Side-chain changes in an antibody Fv against a putative bacterial hemoglobin

Target, a putative hemoglobin from bacteria: MSLTNDQISLINQSFGLVRPIADDAAALFYRNLFEIDPSLRSLFKSDLKIQGRKLMAMLDAAVKGLNNPDKLVPVLQDLARRHVQYGVKTHHFSPVGNALLYTLAEGLGDKFTKEVKDAWIAVLHLVADVMKAEMKKQGCA

Starting Fv, with heavy chain (HC) and light chain (LC) each numbered sequentially: VH: QVQLVQSGAEVKKPGASVKVSCKAFGYTKTPGPTHWVRQAPGQGLEWVGWIASQDDFTRYAQKFQGRVTMTRDTSISTAYMELSRLRSDDTAVYYCARPDLKKSIGALAYWGQGTMVTVSS VL: DIQMTQSPSSVSASVGDRVTIACQASQSVESFLNWYQQRPGKAPQLLIYKASNLQSGVPSRFSGSGSGTDFTLTINSLQPEDFATYYCQQGLMLPYTFGGGTKLEIK

Structure prediction before any mutation:
């Protein structure tokens, strides 16, 4: 399943609004994630500020990769392989996705329209499908 | 520039409800969620909750959970806070406030003028 | 909830003085610490966001510093219009929480 050109445009436009406040967005994401699923705290051993900057950099790269989908899948497969090493399981994708949606709702304000939300849900499904498939190849549940 | 204008002062009896409105002007470029903050007479500031601009997401401080409902009417750019089962210690000025999302999510850049809610027998 | 402790609770100072107000969080709020000024009978106004960033329209005599749990608001060369109450607020965790306030009185 692929994203439409309109959805890719909405993702690029909305993420562009988040870039100036990327540190805020990263902090809010972890706040929301741990409120949704407190058990996930054990998967995060380093300073959350440093992890937040890495998360935002990876998200930025993934968003730019939507403009060239052929190059995106290998990046997501590599990301999935690294996350297996950290103990991430396939059932963790739903809390992560919900935490991101709450973060975007708060961080985009009036710009988090239904169309933008639906585009991000489509991205989250794409990412989850690719990463879950790779994690299952690595023997992860 | 964002300007927030609130409804007028209210006097209520214990057990009643109050609904405060907050109308935004100039909101198209900057405003985040609408937050509500109260200040009892001579006291400090207390966060009540927030409501998303384009979705029904709400977050309330635990002490207000079950008594507060935040809503909005996007057609008139207005957010509402309703507080039920009022007690005398709910007497306070109630402010709406919104962040400037170009700069910060958690800093409240724009404030309404406040609405005094007095709860007395 | 994250508790925010301000000190002093009040201070008297003269025009031209340098005033320093402290704010301590019960746990790290990283740099997500904001400062507000509230004049009598008025709504709070944002002065400083994210520890050290000056809000638009705020005079340069105001500055903020700190990270983690310990933060400072400094007013250089106090002016008559600076008579107000000052609040810190952490913007990392919900519920957002405010310090108890510091009332600045002009001698």
């Amino acid at each position: 399943m692929s994203l439409t050109n309109d959805q890719i445009s909405l993702i690029n436009q909305s993420f562009g609004l988040v870039r100036p406040i990327a540190d805020d967005a990263a902090a809010l994401f972890y706040r929301n994630l741990f409120e949704i699923d407190p058990s996930l705290r054990s998967l995060f051993k380093s300073d959350l500020k440093i992890q937040g900057r890495k998360l935002m950099a990876m998200l930025d790269a993934a968003v730019k990769g939507l403009n060239n989908p052929d190059k995106l899948v290998p990046v997501l497969q590599d990301l999935a392989r690294r996350h297996v090493q950290y103990g991430v399981k396939t059932h963790h994708f739903s809390p992560v996705g919900n935490a991101l949606l709450y973060t975007l709702a708060e961080g985009l304000g009036d710009k988090f329209t239904k169309e933008v939300k639906d585009a991000w849900i489509a991205v989250l499904h794409l990412v989850a499908d690719v990463m879950k498939a790779e994690m299952k190849k690595q023997g992860c549940a | 520039q964002v300007q927030l204008v609130q409804s007028g002062a209210e006097v209520k009896k214990p057990g009643a409800s109050v609904k405060v409105s907050c109308k935004a002007f100039g909101y198209t470029k900057t405003p985040g969620p609408t937050h509500w903050v109260r200040q009892a007479p001579g006291q400090g500031l207390e966060w009540v909750g927030w409501i998303a601009s384009q979705d029904d997401f709400t977050r309330y401080a635990q002490k207000f959970q079950g008594r507060v409902t935040m809503t909005r009417d996007t057609s008139i750019s207005t957010a509402y806070m309703e507080l039920s089962r009022l007690r005398s210690d709910d007497t306070a000025v109630y402010y709406c406030a919104r962040p400037d999302l170009k700069k910060s999510i958690g800093a409240l850049a724009y404030w309404g003028q406040g609405t005094m809610v007095t709860v007395s027998s | 909830d994250i508790q925010m402790t301000q000190s002093p609770s009040s201070v008297s100072a003269s025009v031209g003085d340098r005033v320093t107000i402290a704010c301590q969080a019960s746990q790290s709020v990283e740099s997500f610490l904001n400062w507000y000024q509230q004049r009598p009978g008025k709504a709070p106004q944002l002065l400083i966001y994210k520890a050290s960033n000056l809000q638009s329209g705020v005079p340069s005599r105001f500055s903020g510093s700190g990270s983690g749990t310990d933060f400072t608001l400094t007013i250089n060369s106090l002016q008559p219009e600076d008579f107000a109450t000052y609040y810190c607020q952490q913007g990392l965790m919900l519920p957002y929480t405010f310090g108890g306030g510091t009332k600045l009185e002009i001698k």

Every structure here, and every gain, loss or tie in binding, is computed rather than measured.

Variant 1. Here is how HC Q54E fares: it is predicted to bind far worse than the starting design, which remains the template. HC Gln54, in CDR-H2, rests against target Asp110 and Phe112. The variant cannot be placed reliably on the target, but a new negative charge beside Asp110 would plausibly be repelled.

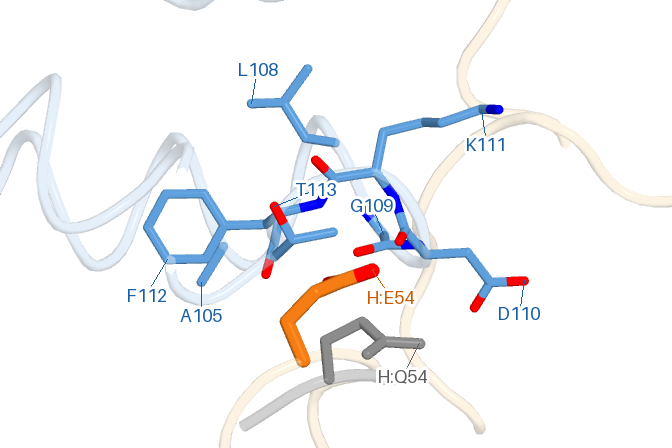
HC Q54E overlaid on the template's pose near target Asp110 and Phe112, with the old side chain gray, the new one orange and target residues blue. Each close-up shows one of several predicted models, with close polar atoms joined by dashes; the discussion ignores those that don't recur across predictions.

Variant 2. Versus the template, HC W50Y + F57Y + I105M is predicted to bind far worse. In the template, HC Trp50 meets target Glu106, HC Phe57 covers target Tyr102 and Ala105, and HC Ile105 nestles among target residues including Ile21, Leu28 and Gly107. No dependable complex emerges, and no single change can be blamed.

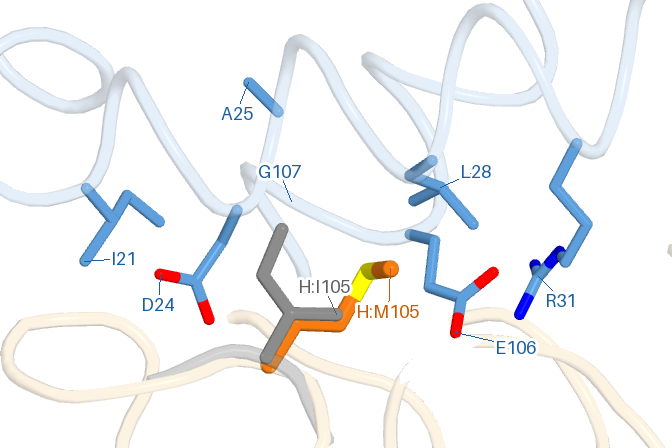
HC I105M overlaid on the template's pose near target Ile21, Asp24 and Leu28.

Variant 3. Next to the template, HC P33W + R59S + K103Y has far weaker predicted binding. These changes replace a proline touching target Glu106, an arginine paired with target Glu35 and a lysine grazing target Ile21. Tryptophan may be too bulky for the proline's place, but the variant's binding geometry is too uncertain to tell.

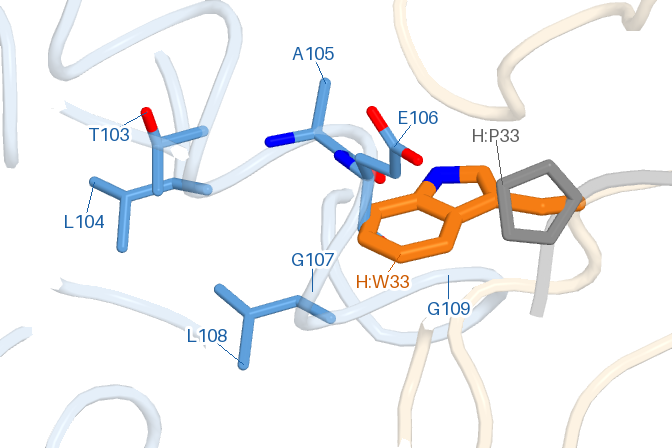
HC P33W overlaid on the template's pose near target Ala105, Glu106 and Gly107.

Variant 4. HC D55V, applied to the template, yields a tighter predicted binder and becomes the new template. This CDR-H2 position trades a salt bridge to target Lys117 for packing against target Phe112 and Lys117. Lysine has a long hydrocarbon stem, so this patch may reward a nonpolar neighbor more than an opposite charge. Elsewhere, the backbone of LC Leu92 gains a hydrogen bond to target Arg31.

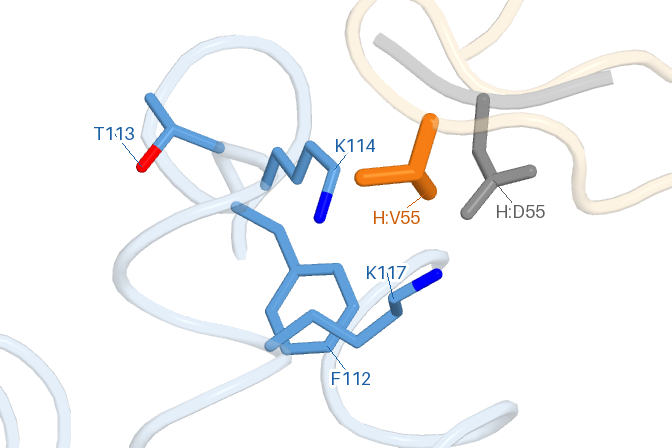
HC D55V with target Phe112 and Lys117.

Variant 5. With HC V55H, the prediction is weaker binding than the template's. Histidine still lies against target Phe112 and Lys117 and adds a hydrogen bond to the Phe112 backbone, though LC Leu92 loses its bond to target Arg31. Like aspartate, histidine may pay more to shed water here than its polar contact returns.

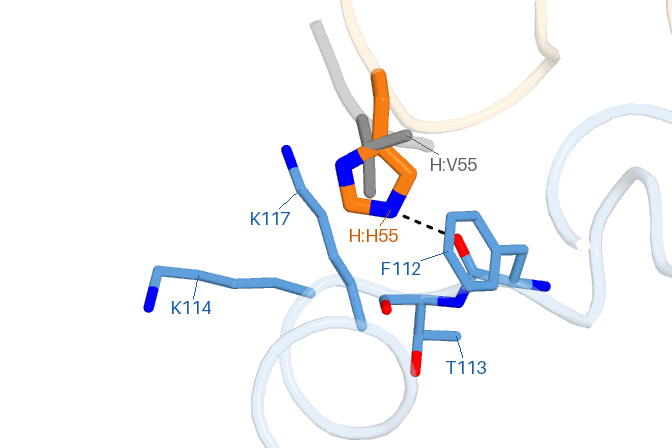
HC V55H with target Phe112 and Lys117.

Variant 6. Versus the template, HC S53Y is expected to bind worse. This CDR-H2 serine hydrogen-bonds to both the side chain and the backbone of target Asp110, whereas tyrosine only leans on that residue. The ring probably carries its hydroxyl too far out to replace those bonds.

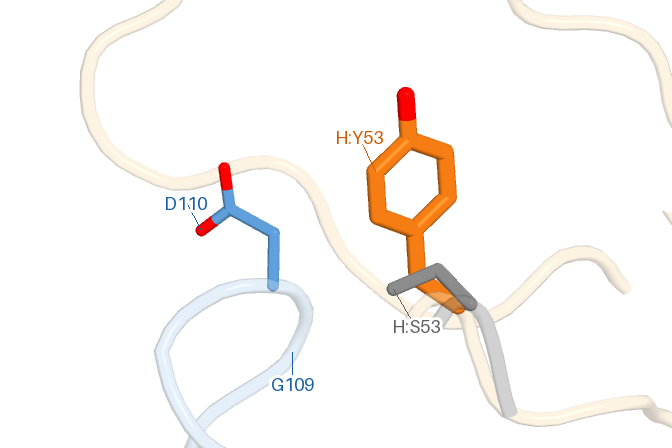
HC S53Y with target Gly109 and Asp110.

Variant 7. Next to the template, the LC L94H variant is predicted to bind better, and it is carried forward. Leucine at this CDR-L3 position simply rests on target Arg31. Histidine packs against and hydrogen-bonds to both Arg31 and Glu35, which suggests a better match for this charged helix face. HC Arg59 also leaves its close approach to the like-charged target Arg31, while losing a hydrogen bond to target Asn32.

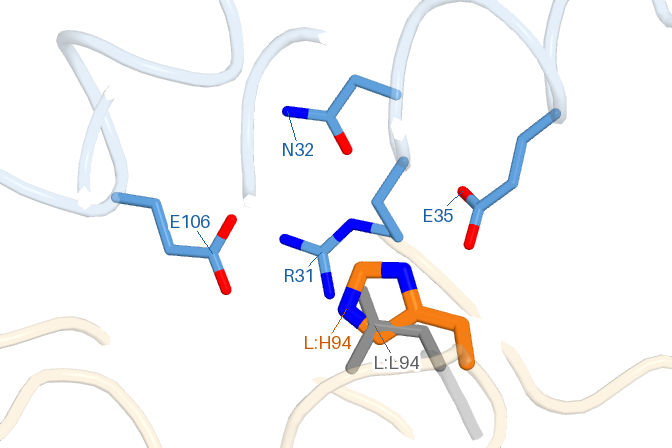
LC L94H with target Arg31 and Glu35.

Variant 8. HC W50S, applied to the template, yields a looser predicted binder. The broad tryptophan ring in CDR-H2 lies against target Tyr102 and Glu106, while serine keeps no lasting contact. HC Arg59 regains its bond to target Asn32, apparently too little to offset the lost packing.

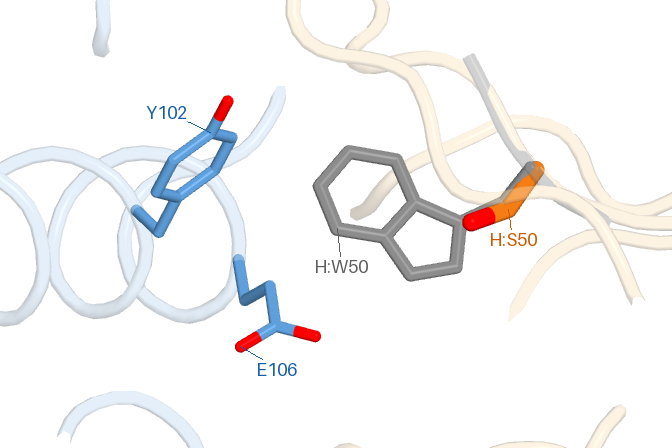
HC W50S with target Tyr102 and Glu106.

Variant 9. Here is how HC P33A fares: modelled binding is weaker than the template's. The CDR-H1 proline sits against target Glu106, and alanine does not maintain that contact. Proline also restricts the backbone, so it may help hold the loop in shape.

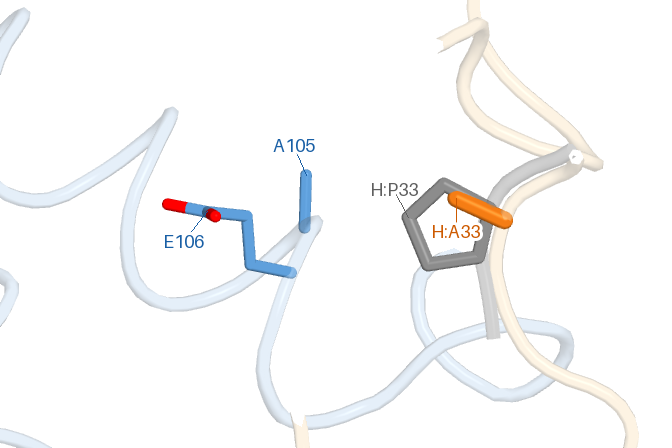
HC P33A with target Ala105 and Glu106.

Variant 10. Versus the template, HC S53T + HC T58W + LC L92W is predicted to bind worse. HC Thr53 keeps a hydrogen bond to target Asp110 but lacks serine's bonds to the Gly109 and Asp110 backbone. HC Trp58, like threonine, only brushes target Tyr102. LC Trp92 adds packing on target Ala27 and Arg31, while LC Met93 and His94 lose their hold on that arginine. Either set of losses could be responsible.

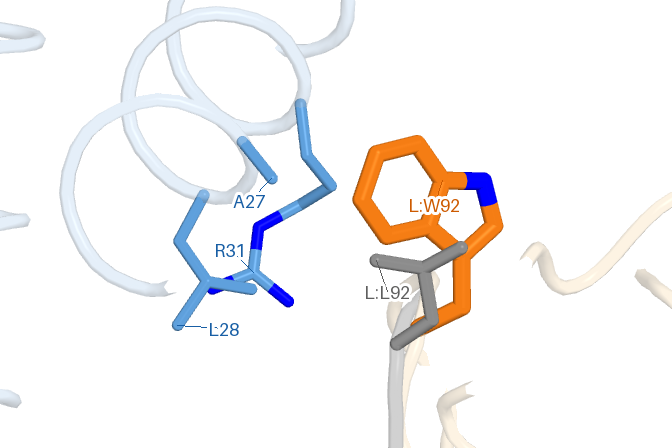
LC L92W with target Ala27, Leu28 and Arg31.

Variant 11. Next to the template, the HC F57H variant has far weaker computed binding. Both rings occupy the site formed by target Leu101, Tyr102, Ala105 and Lys117, and histidine even adds a hydrogen bond to Lys117. The contacts alone do not explain the drop, but burying a polar ring in this largely nonpolar site may be costly.

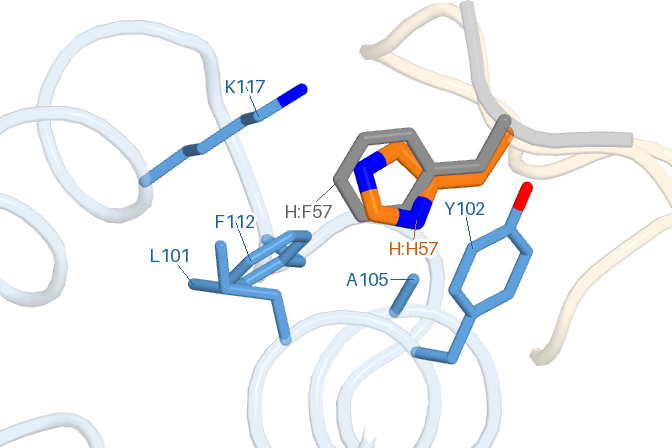
HC F57H with target Leu101, Tyr102, Ala105 and Lys117.

Variant 12. LC L92N, applied to the template, yields a much looser predicted binder. Leucine's backbone hydrogen-bonds to target Arg31, whereas asparagine scarcely reaches it. LC His94 loses its own bond to that arginine while gaining one to target Glu106, and HC Pro31 lets go of target Asp110. The leucine side chain may therefore help position CDR-L3, with effects across the interface.

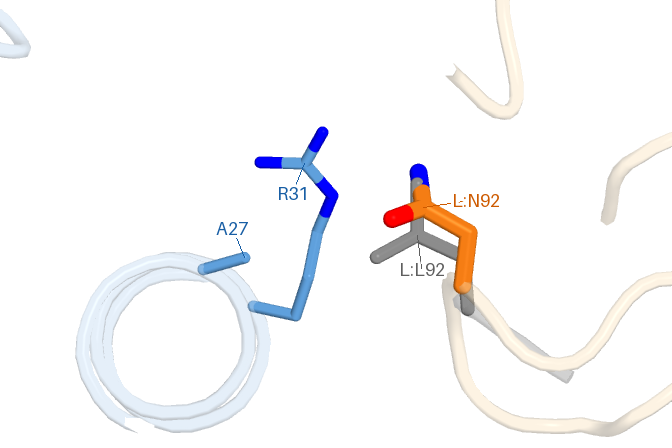
LC L92N with target Ala27 and Arg31.

Variant 13. With HC K29E + LC E30W + LC K50H, predicted binding is about the same, so the template stays. HC position 29 only skims target Lys111 with either charge. LC Trp30 gains packing on target Ala27, Leu48 and Lys49, while LC His50 turns a salt bridge with target Asp24 into a hydrogen bond. A gain and a loss may cancel, or each may matter little.

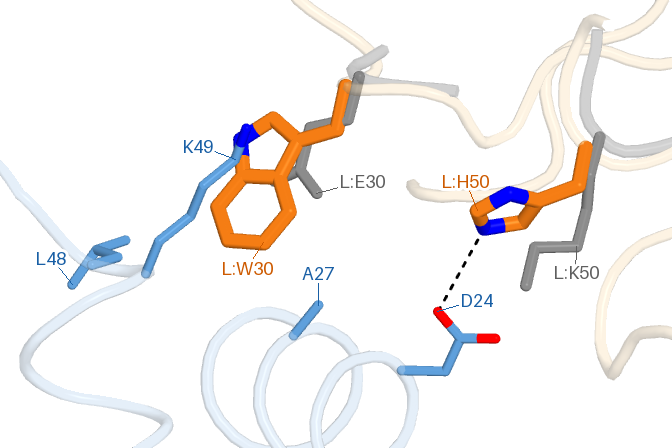
LC E30W + K50H with target Asp24, Ala27, Leu48 and Lys49.

Variant 14. Versus the template, HC P31L + HC F57M + LC M93Y is predicted to bind better, and all three changes are kept. HC Leu31 preserves the backbone-to-backbone hydrogen bond with target Asp110, and LC Tyr93 still rests on target Arg31. HC Met57 touches the same residues as phenylalanine, and its flexible, nonpolar chain may fit them more closely. HC Val55 now also reaches target Thr113 and Lys114, and LC Phe32 reaches target Leu28. The gain cannot be assigned to any one change.

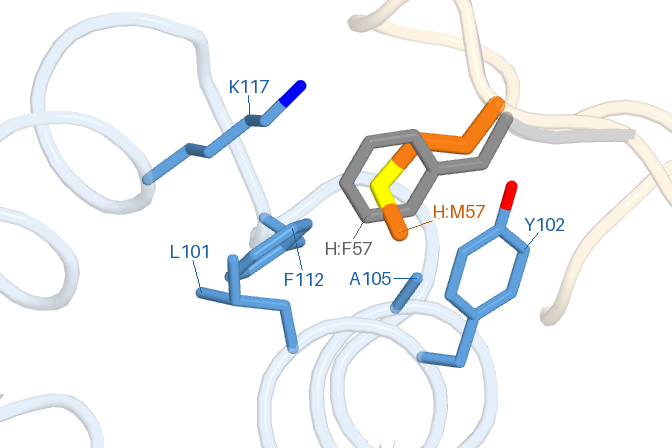
HC F57M with target Leu101, Tyr102, Ala105 and Lys117.

Variant 15. Next to the template, HC R59G + LC Y93F + LC Y96N is expected to bind about equally well and is not adopted. HC Gly59 gives up the salt bridge to target Glu35 and the packing on target Tyr102. LC Phe93 eases away from target Arg31, and LC position 96 stays marginal. The lost contacts do not explain the tie, though the salt bridge may contribute little.

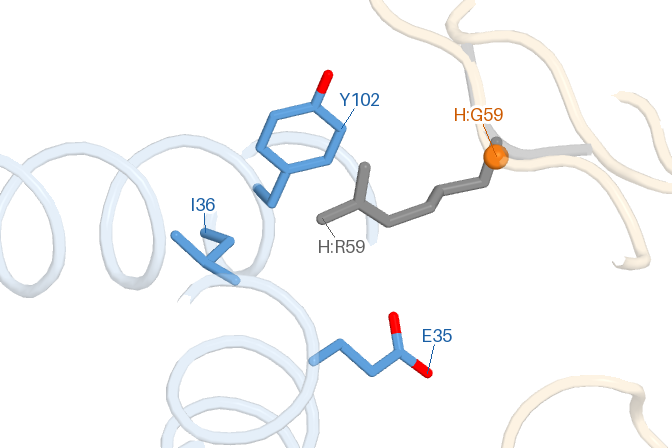
HC R59G with target Glu35, Ile36 and Tyr102.

Variant 16. HC L101I, applied to the template, yields roughly equivalent predicted binding, so leucine stays. Either side chain at this CDR-H3 position lies against target Leu108, suggesting that this nonpolar contact tolerates a shift in branching.

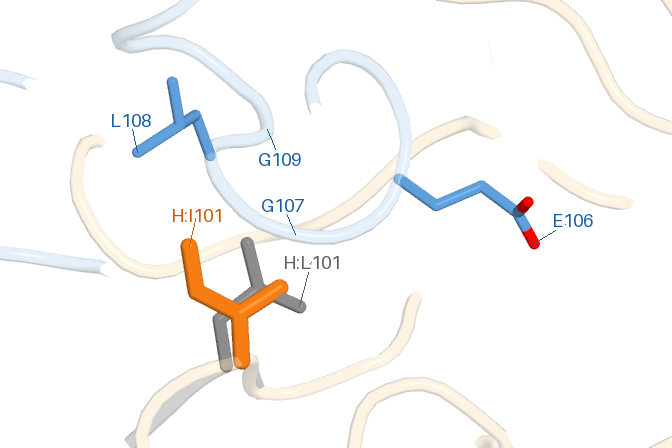
HC L101I with target Gly107 and Leu108.

The best design overall is variant 14, which carries HC P31L + D55V + F57M and LC M93Y + L94H and is predicted to bind far better than the start.

Its sequence: VH: QVQLVQSGAEVKKPGASVKVSCKAFGYTKTLGPTHWVRQAPGQGLEWVGWIASQVDMTRYAQKFQGRVTMTRDTSISTAYMELSRLRSDDTAVYYCARPDLKKSIGALAYWGQGTMVTVSS VL: DIQMTQSPSSVSASVGDRVTIACQASQSVESFLNWYQQRPGKAPQLLIYKASNLQSGVPSRFSGSGSGTDFTLTINSLQPEDFATYYCQQGLYHPYTFGGGTKLEIK

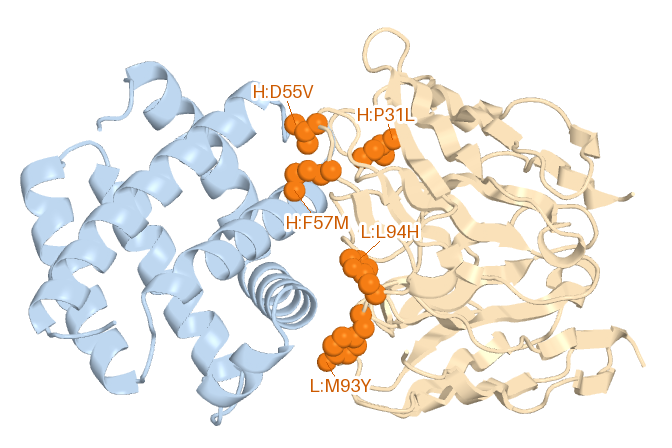
The whole final complex, with the target pale blue, the binder pale orange and side chains that differ from the start as orange spheres.

Against this target, the predictions favor nonpolar side chains at HC 55 and 57: valine beside target Phe112 and Lys117, and methionine or phenylalanine against target Leu101, Tyr102 and Ala105. They also favor the large ring of HC Trp50 and the compact HC Pro33 at target Glu106. Polar contacts are preferred at target Asp110, through the small HC Ser53, and at target Arg31 and Glu35, through LC His94 with LC Leu92 retained nearby. HC 101 accepts leucine or isoleucine, and HC 59 looks tolerant, though it changes only in combinations.

The predictions argue against an acid at HC 54, a bulky ring at HC 53, serine at HC 50, alanine at HC 33 and asparagine at LC 92. They also disfavor histidine at HC 55 or 57, where an added hydrogen bond seems to count for less than a side chain that matches the nonpolar surface.